# Redesigning a nanobody against a DUF2693 protein

The target was a DUF2693 domain-containing protein from Dysgonomonas.

Target sequence: MAQILAKKVQKISWTDTIRGMKAGQTLYCTLKERLSVASRLSDYKKRHPEVEFSDWREIEPDKYAITCKKNCNDE

Starting nanobody, numbered sequentially: QVQLVESGGGVVQAGGSLRLSCAASGSVSFLATWAWYRQAPGNVRRLVAAIENIGGYTNYEDSVRGRFTISRDNAENTVSLQMNSLKPEDTAIYYCNVWEFLAARRYFESSWGQGTQVTVSS

The two are predicted to dock like this:
């Protein structure tokens, strides 16, 4: 019982997720998460006016997708 | 992590066609996306085309739209890039990529091939 580790590694923030996106990559979230993601995308687009994202797509119940179409991070 | 092997590169005259193929060893998540990127000498690697496993949503870089077609074959665990009307500007190393979005951590995880050279001469 001497070794008690932090139970969960916390999720990275949506801001950090979006900052790490490359062109062609698709982010997935639930409906519950979508307002937060949309807000962070709006902030990101203000700082990066050249970026273009797809429309939101529901790919299955409670799973939404949005893709960086161009001008997210290059490799 | 999957291993990816590209094939189909080569030398072709402007206006010609090539078909690239990429095979994955091991399981590719149904939420994964296949992509082709390319890197010309002295430049960063840039998206050419991507296709999602679910629903088949495609994304193309503007300069290749209408000339290149990405497609996947789940039974053969492959992705292909049909490249028509090739131009000298398409000369690059083409890399196959599979990435997954890990929802539990909100993080992207990628696997890359070693690349295949495409050279378009005028």
């Amino acid at each position: 019982m001497a070794q008690i580790l932090a139970k969960k590694v916390q999720k990275i923030s949506w801001t950090d997720t979006i900052r790490g996106m490359k062109a062609g990559q698709t982010l997935y979230c639930t409906l519950k998460e979508r307002l937060s993601v949309a807000s962070r995308l709006s902030d990101y687009k203000k700082r990066h006016p050249e970026v273009e994202f797809s429309d939101w797509r529901e790919i299955e119940p409670d799973k939404y997708a949005i893709t960086c179409k161009k001008n997210c991070n290059d490799e | 992590q999957v291993q990816l092997v590209e094939s189909g590169g080569g030398v072709v005259q402007a206006g010609g066609s090539l078909r690239l193929s990429c095979a994955a060893s091991g399981s590719v998540s149904f939420l994964a996306t296949w992509a082709w990127y390319r890197q010309a000498p002295g430049n960063v690697r840039r998206l050419v085309a991507a296709i999602e496993n679910i629903g088949g949503y495609t994304n193309y870089e503007d300069s290749v739209r209408g000339r290149f077609t990405i497609s996947r074959d789940n039974a053969e665990n492959t992705v292909s890039l049909q490249m028509n009307s090739l131009k000298p500007e398409d000369t690059a190393i083409y890399y196959c990529n599979v990435w997954e979005f890990l929802a539990a951590r909100r993080y992207f995880e990628s696997s890359w091939g070693q690349g295949t050279q495409v050279t378009v001469s005028s």

All structures and outcomes here are computational predictions, untested by experiment.

## The CDR2 and CDR3 loops

Round 1 combined I54T in CDR2 with R106E in CDR3, and the predicted effect was strongly negative. No reliable binding mode emerged. Binder Ile54 had rested against target Ile59, while Arg106 had contacted target Lys11, Ile12, Trp14 and Thr17 and formed a salt bridge with Glu33. Placing an acid near Glu33 may have caused repulsion, but neither change was tested alone.

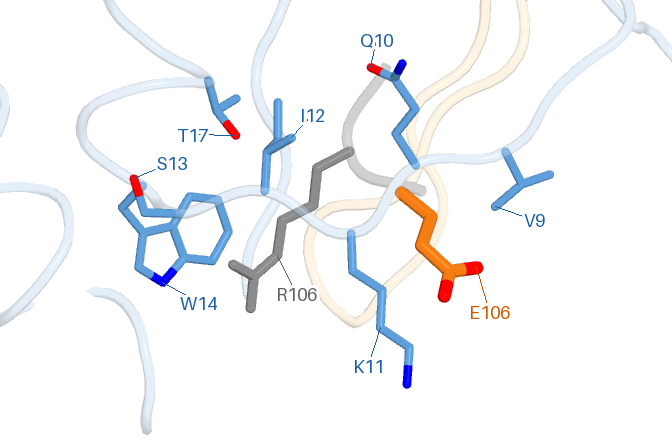
R106E near target Lys11, Ile12, Trp14 and Thr17, with the old side chain gray, the new one orange and the target blue. In every panel, a dashed line is a polar contact in that particular model; the text counts only contacts that most of the models share.

Round 2 introduced G55D in CDR2 and A104R in CDR3, which together were predicted to stabilize the complex. Gly55 had made no lasting contact, whereas Asp55 lay against target Ile59 and took over a salt bridge to Arg57 from binder Glu52. Position 104 only grazed target Lys11 before and after. The acid looked the likelier contributor, though it was not isolated. Both changes entered the baseline, the best design so far.

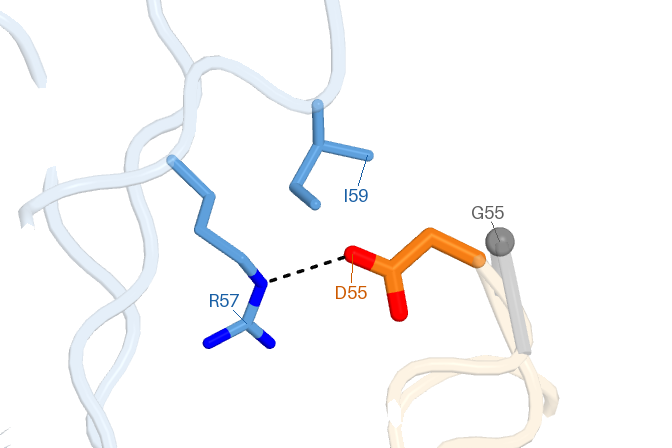
G55D beside target Arg57 and Ile59.

In round 3, E52T in CDR2 and Y107R in CDR3 gave a design expected to be a stronger binder, and both were kept. Thr52 still touched target Thr26 but lacked the glutamate's hydrogen bonds to Thr26 and Tyr28. Arg107 lost the tyrosine's faint contact with target Ile12. Elsewhere, binder Thr33 gained a hydrogen bond to the target's Thr26 backbone, and Phe101 left target Trp14. These contacts did not clearly explain the gain.

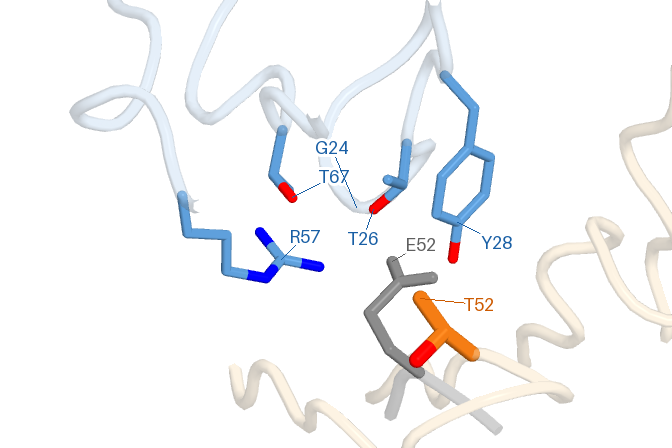
E52T among target Thr26, Tyr28 and Arg57.

## The strand from Gly24 to Tyr28 and its surroundings

With W99Y and F101M, both in CDR3, the modelled interface deteriorated sharply in round 4. Trp99 had touched target Met21 and Gln25 and hydrogen-bonded to the Thr26 backbone, while Tyr99 reached only Gln25. Met101 met target Trp14, Leu27 and Tyr28, where Phe101 had been touching Ile12. The flexible methionine may have suited that hydrophobic patch poorly, but the loss could not be assigned to either change.

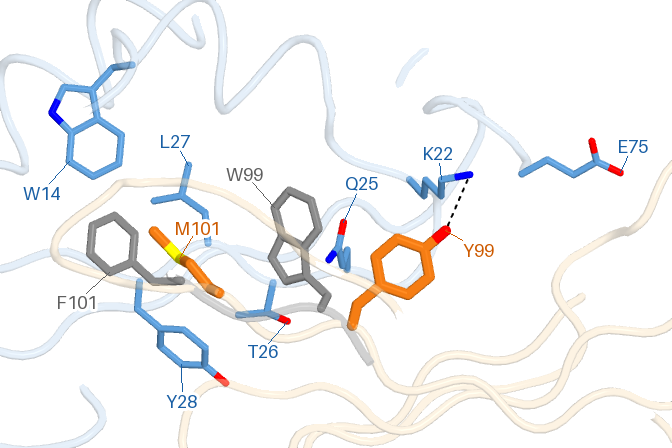
W99Y and F101M near target Trp14, Gln25, Thr26, Leu27 and Tyr28.

Round 5 tested A50H in CDR2, and the variant was predicted to bind far more weakly. Ala50 had sat against target Gly24. Histidine also reached target Thr67, but the nanobody shifted and binder Thr33 lost its hold on the strand. Glycine lets a partner approach closely, so there was probably little room for a ring.

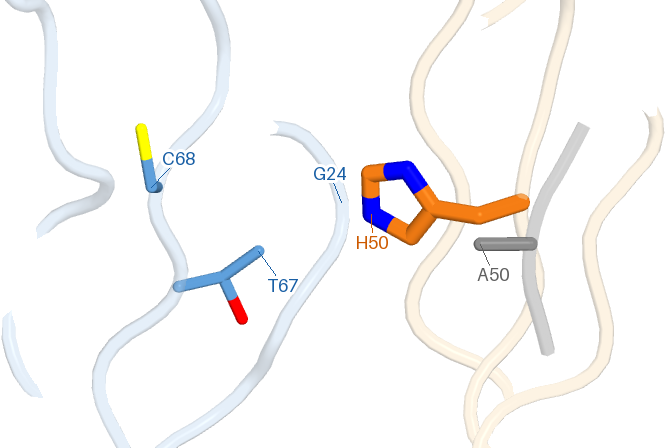
A50H beside target Gly24 and Thr67.

Round 6 paired Y57D in CDR2 with S110D in CDR3, leaving predicted binding about the same. Binder Tyr57 had leaned on target Arg57 and Thr67, and the aspartate traded the Thr67 contact for a salt bridge with Arg57. Asp110 preserved the serine's hydrogen bond to target Gln25 and added a salt bridge to Lys22. Such charge pairs often barely repay the cost of shedding water. The baseline stood.

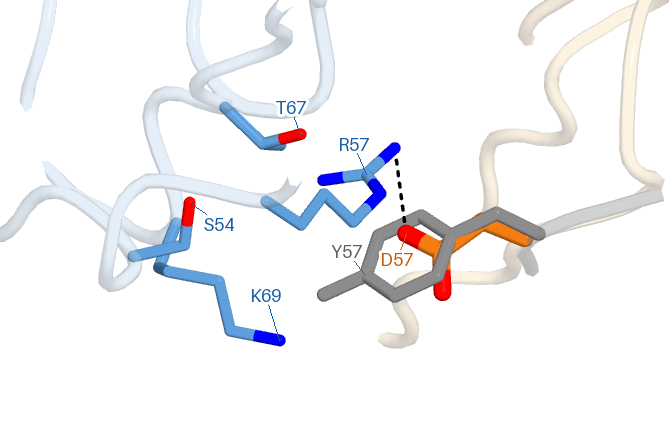
Y57D near target Ser54, Arg57, Thr67 and Lys69.

S110D alone, in round 7, also had a neutral predicted effect and was not kept. Asp110 again engaged target Lys22 and Gln25, but binder Asp55 lost its salt bridge with target Arg57. The similar results of these two rounds suggested that Y57D had made little difference either.

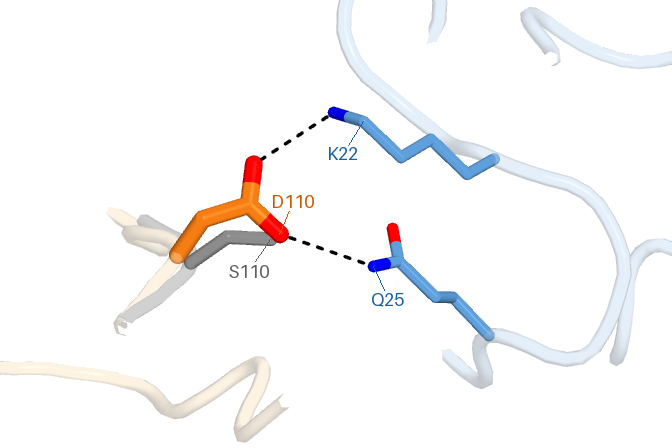
S110D beside target Lys22 and Gln25.

Round 8 made the CDR3 change W99S, and the modelled interface improved. Serine gave up the tryptophan's contacts with target Met21 and Thr26 but hydrogen-bonded to Gln25, while binder Phe101 settled against target Trp14, Leu27 and Tyr28. A small polar residue may have let the loop seat its phenylalanine better, although Phe101 had also regained Trp14 in the unsuccessful A50H variant. Ser99 joined the baseline.

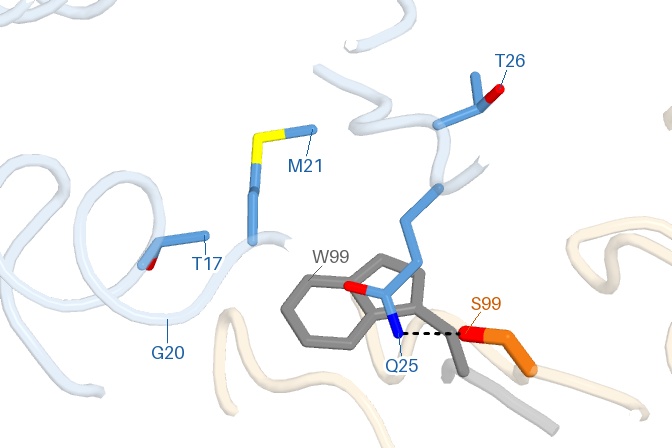
W99S near target Met21, Gln25 and Thr26.

Round 9 brought together T33Y in CDR1 and D55E in CDR2, which were predicted to destabilize the complex severely. The model found no dependable placement for the nanobody. Thr33 had by then only skimmed target Gly24 and Thr26, and Asp55 had engaged Arg57 and Ile59. Tyrosine could have crowded the strand, or the longer acid could have disturbed the salt bridge.

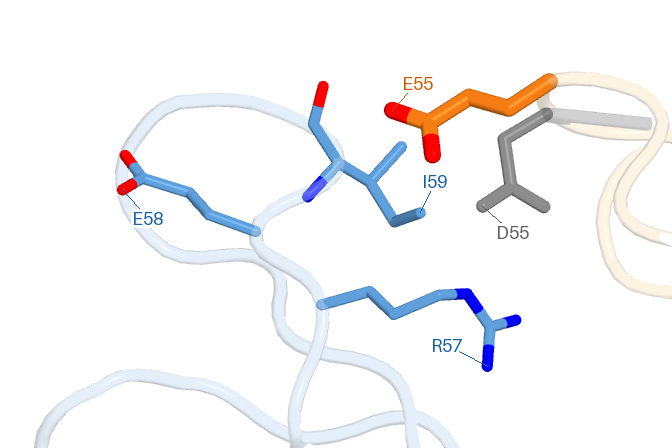
D55E near target Arg57, Glu58 and Ile59, with the variant laid onto the earlier design's pose.

In round 10, the CDR2 change A50Q produced what was expected to be a much weaker binder. Glutamine exchanged the alanine's contact with target Gly24 for a hydrogen bond to the Ala23 backbone. The nanobody moved, and its framework residues Tyr37 and Leu47 lost their contacts with this stretch. Histidine and glutamine had now both displaced the binder, suggesting that position 50 needed to stay small.

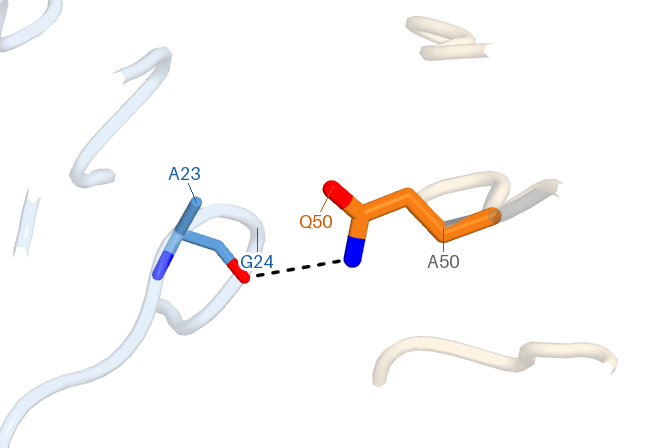
A50Q beside target Ala23 and Gly24, with the old binder laid onto the new pose.

## The rim and the Trp14 patch

Round 11 tried F30Y in CDR1, with no appreciable change in predicted binding. Phe30 had brushed target Lys63, and tyrosine brushed both Lys63 and Glu60. The added hydroxyl found no steady hydrogen bond at this edge, and the baseline kept phenylalanine.

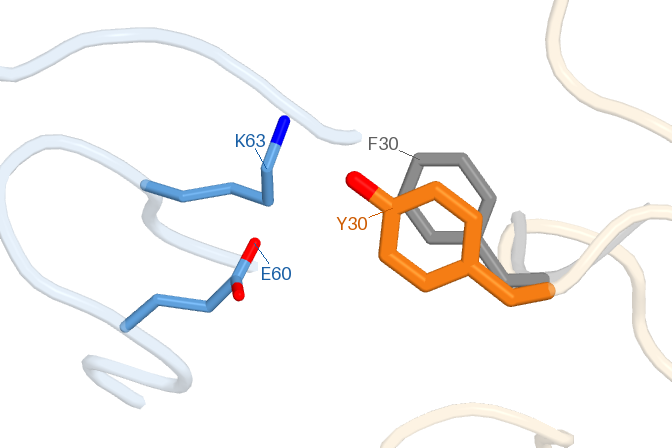
F30Y near target Glu60 and Lys63.

The modelled interface held level in round 12, which combined L31R in CDR1 with R105Q in CDR3. Arg31 lost the leucine's contact with target Tyr28 and approached the like-charged Lys63. Gln105 let go of target Val9, which binder Arg104 picked up, but retained the backbone hydrogen bond to Ile12, which needs no particular side chain. Neither change was adopted.

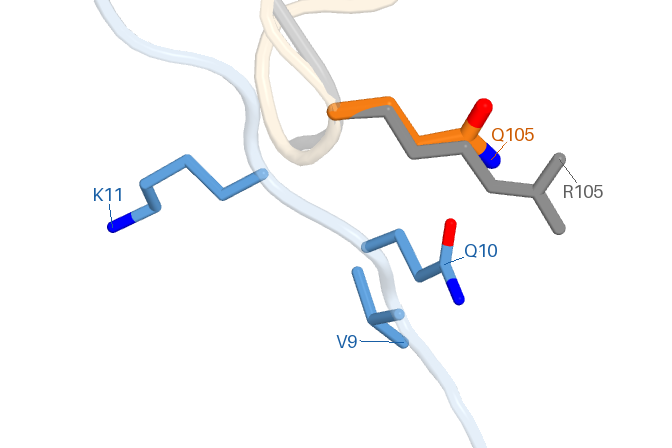
R105Q beside target Val9, Gln10 and Lys11.

Round 13 introduced F101G in CDR3, and its predicted effect was heavily negative. Phenylalanine had nestled against target Trp14, Leu27 and Tyr28, whereas glycine scarcely reached Thr26 and Tyr28. Binder Arg105 also lost its backbone bond to target Ile12. Removing the ring probably both uncovered the hydrophobic patch and loosened the loop.

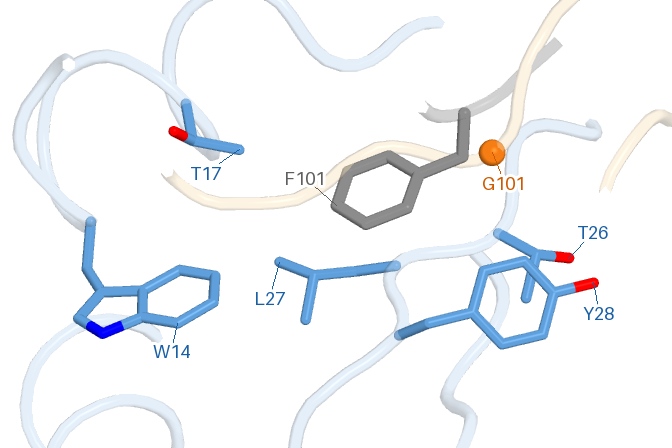
F101G among target Trp14, Leu27 and Tyr28.

Predicted binding was essentially unmoved by A103P, the CDR3 change of round 14. Neither alanine nor proline made lasting contact with the target. The loop apparently tolerated proline's restricted backbone without benefiting, so alanine stayed.

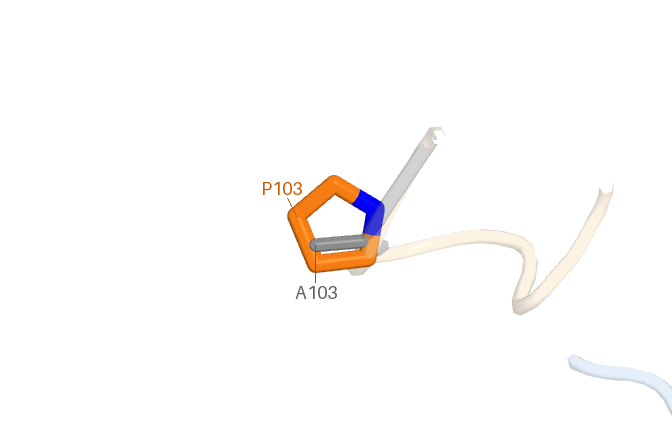
A103P, with no target residue close enough to be drawn.

## The surface around Ile59

In round 15, I54V in CDR2 was predicted to bind about as tightly as the baseline and was set aside. Valine kept the isoleucine's contacts with target Tyr28 and Ile59 but no longer reached Lys63. The hydrophobic contacts therefore seemed sufficient without the extra carbon.

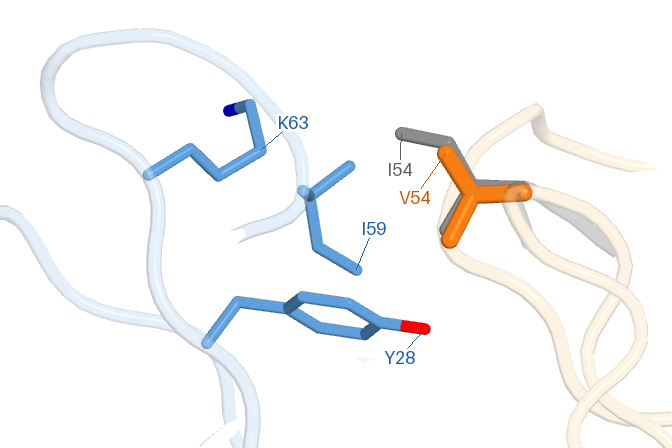
I54V beside target Tyr28, Ile59 and Lys63.

Round 16 tested D55E alone in CDR2, and the predicted effect was neutral. Glutamate maintained the aspartate's salt bridge with target Arg57 and its contact with Ile59, and added a hydrogen bond to Tyr28. Asp55 remained. Since either acid served, the collapse in round 9 probably arose from T33Y, alone or in combination.

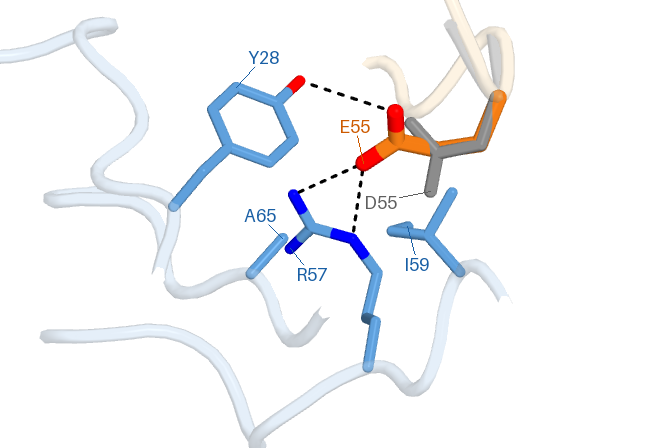
D55E near target Tyr28, Arg57 and Ile59.

## The whole interface

The best design was the baseline from round 8, carrying E52T, G55D, W99S, A104R and Y107R. It had a confidently modelled interface and was predicted to bind far more tightly than the starting nanobody.

Final sequence: QVQLVESGGGVVQAGGSLRLSCAASGSVSFLATWAWYRQAPGNVRRLVAAITNIDGYTNYEDSVRGRFTISRDNAENTVSLQMNSLKPEDTAIYYCNVSEFLARRRRFESSWGQGTQVTVSS

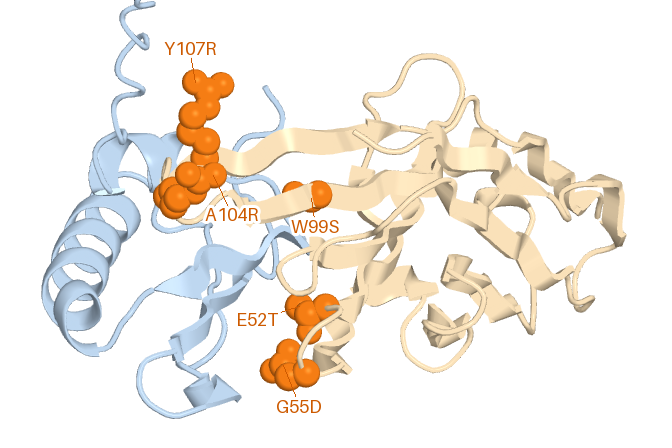
The final complex, with the target pale blue, the binder pale orange and the side chains that differ from the start as orange spheres.

The predictions favored a binder that covered target Trp14, Leu27 and Tyr28 with a large hydrophobic side chain at 101, here phenylalanine, and held a small polar serine at 99 beside target Gln25. In CDR2 they favored a small residue at 50 against target Gly24, isoleucine or valine at 54 against Tyr28 and Ile59, and either acid at 55 facing Arg57. Thr52, against target Thr26, was supported only as part of a pair.

Other contacts persisted without separate tests. Binder Arg106 paired with target Glu33, and Phe108 lay across Met21 and the Gln25 to Leu27 stretch. The framework contributed Tyr37 and Leu47 near target Ala23, and Asp62 opposite Lys70.

The predictions argued against enlarging binder position 50 or stripping the side chain from 101 and, less certainly, against bulk at 33 or an acid at 106. Changes at peripheral positions 30 and 103, or an added salt bridge from 110, brought no expected gain.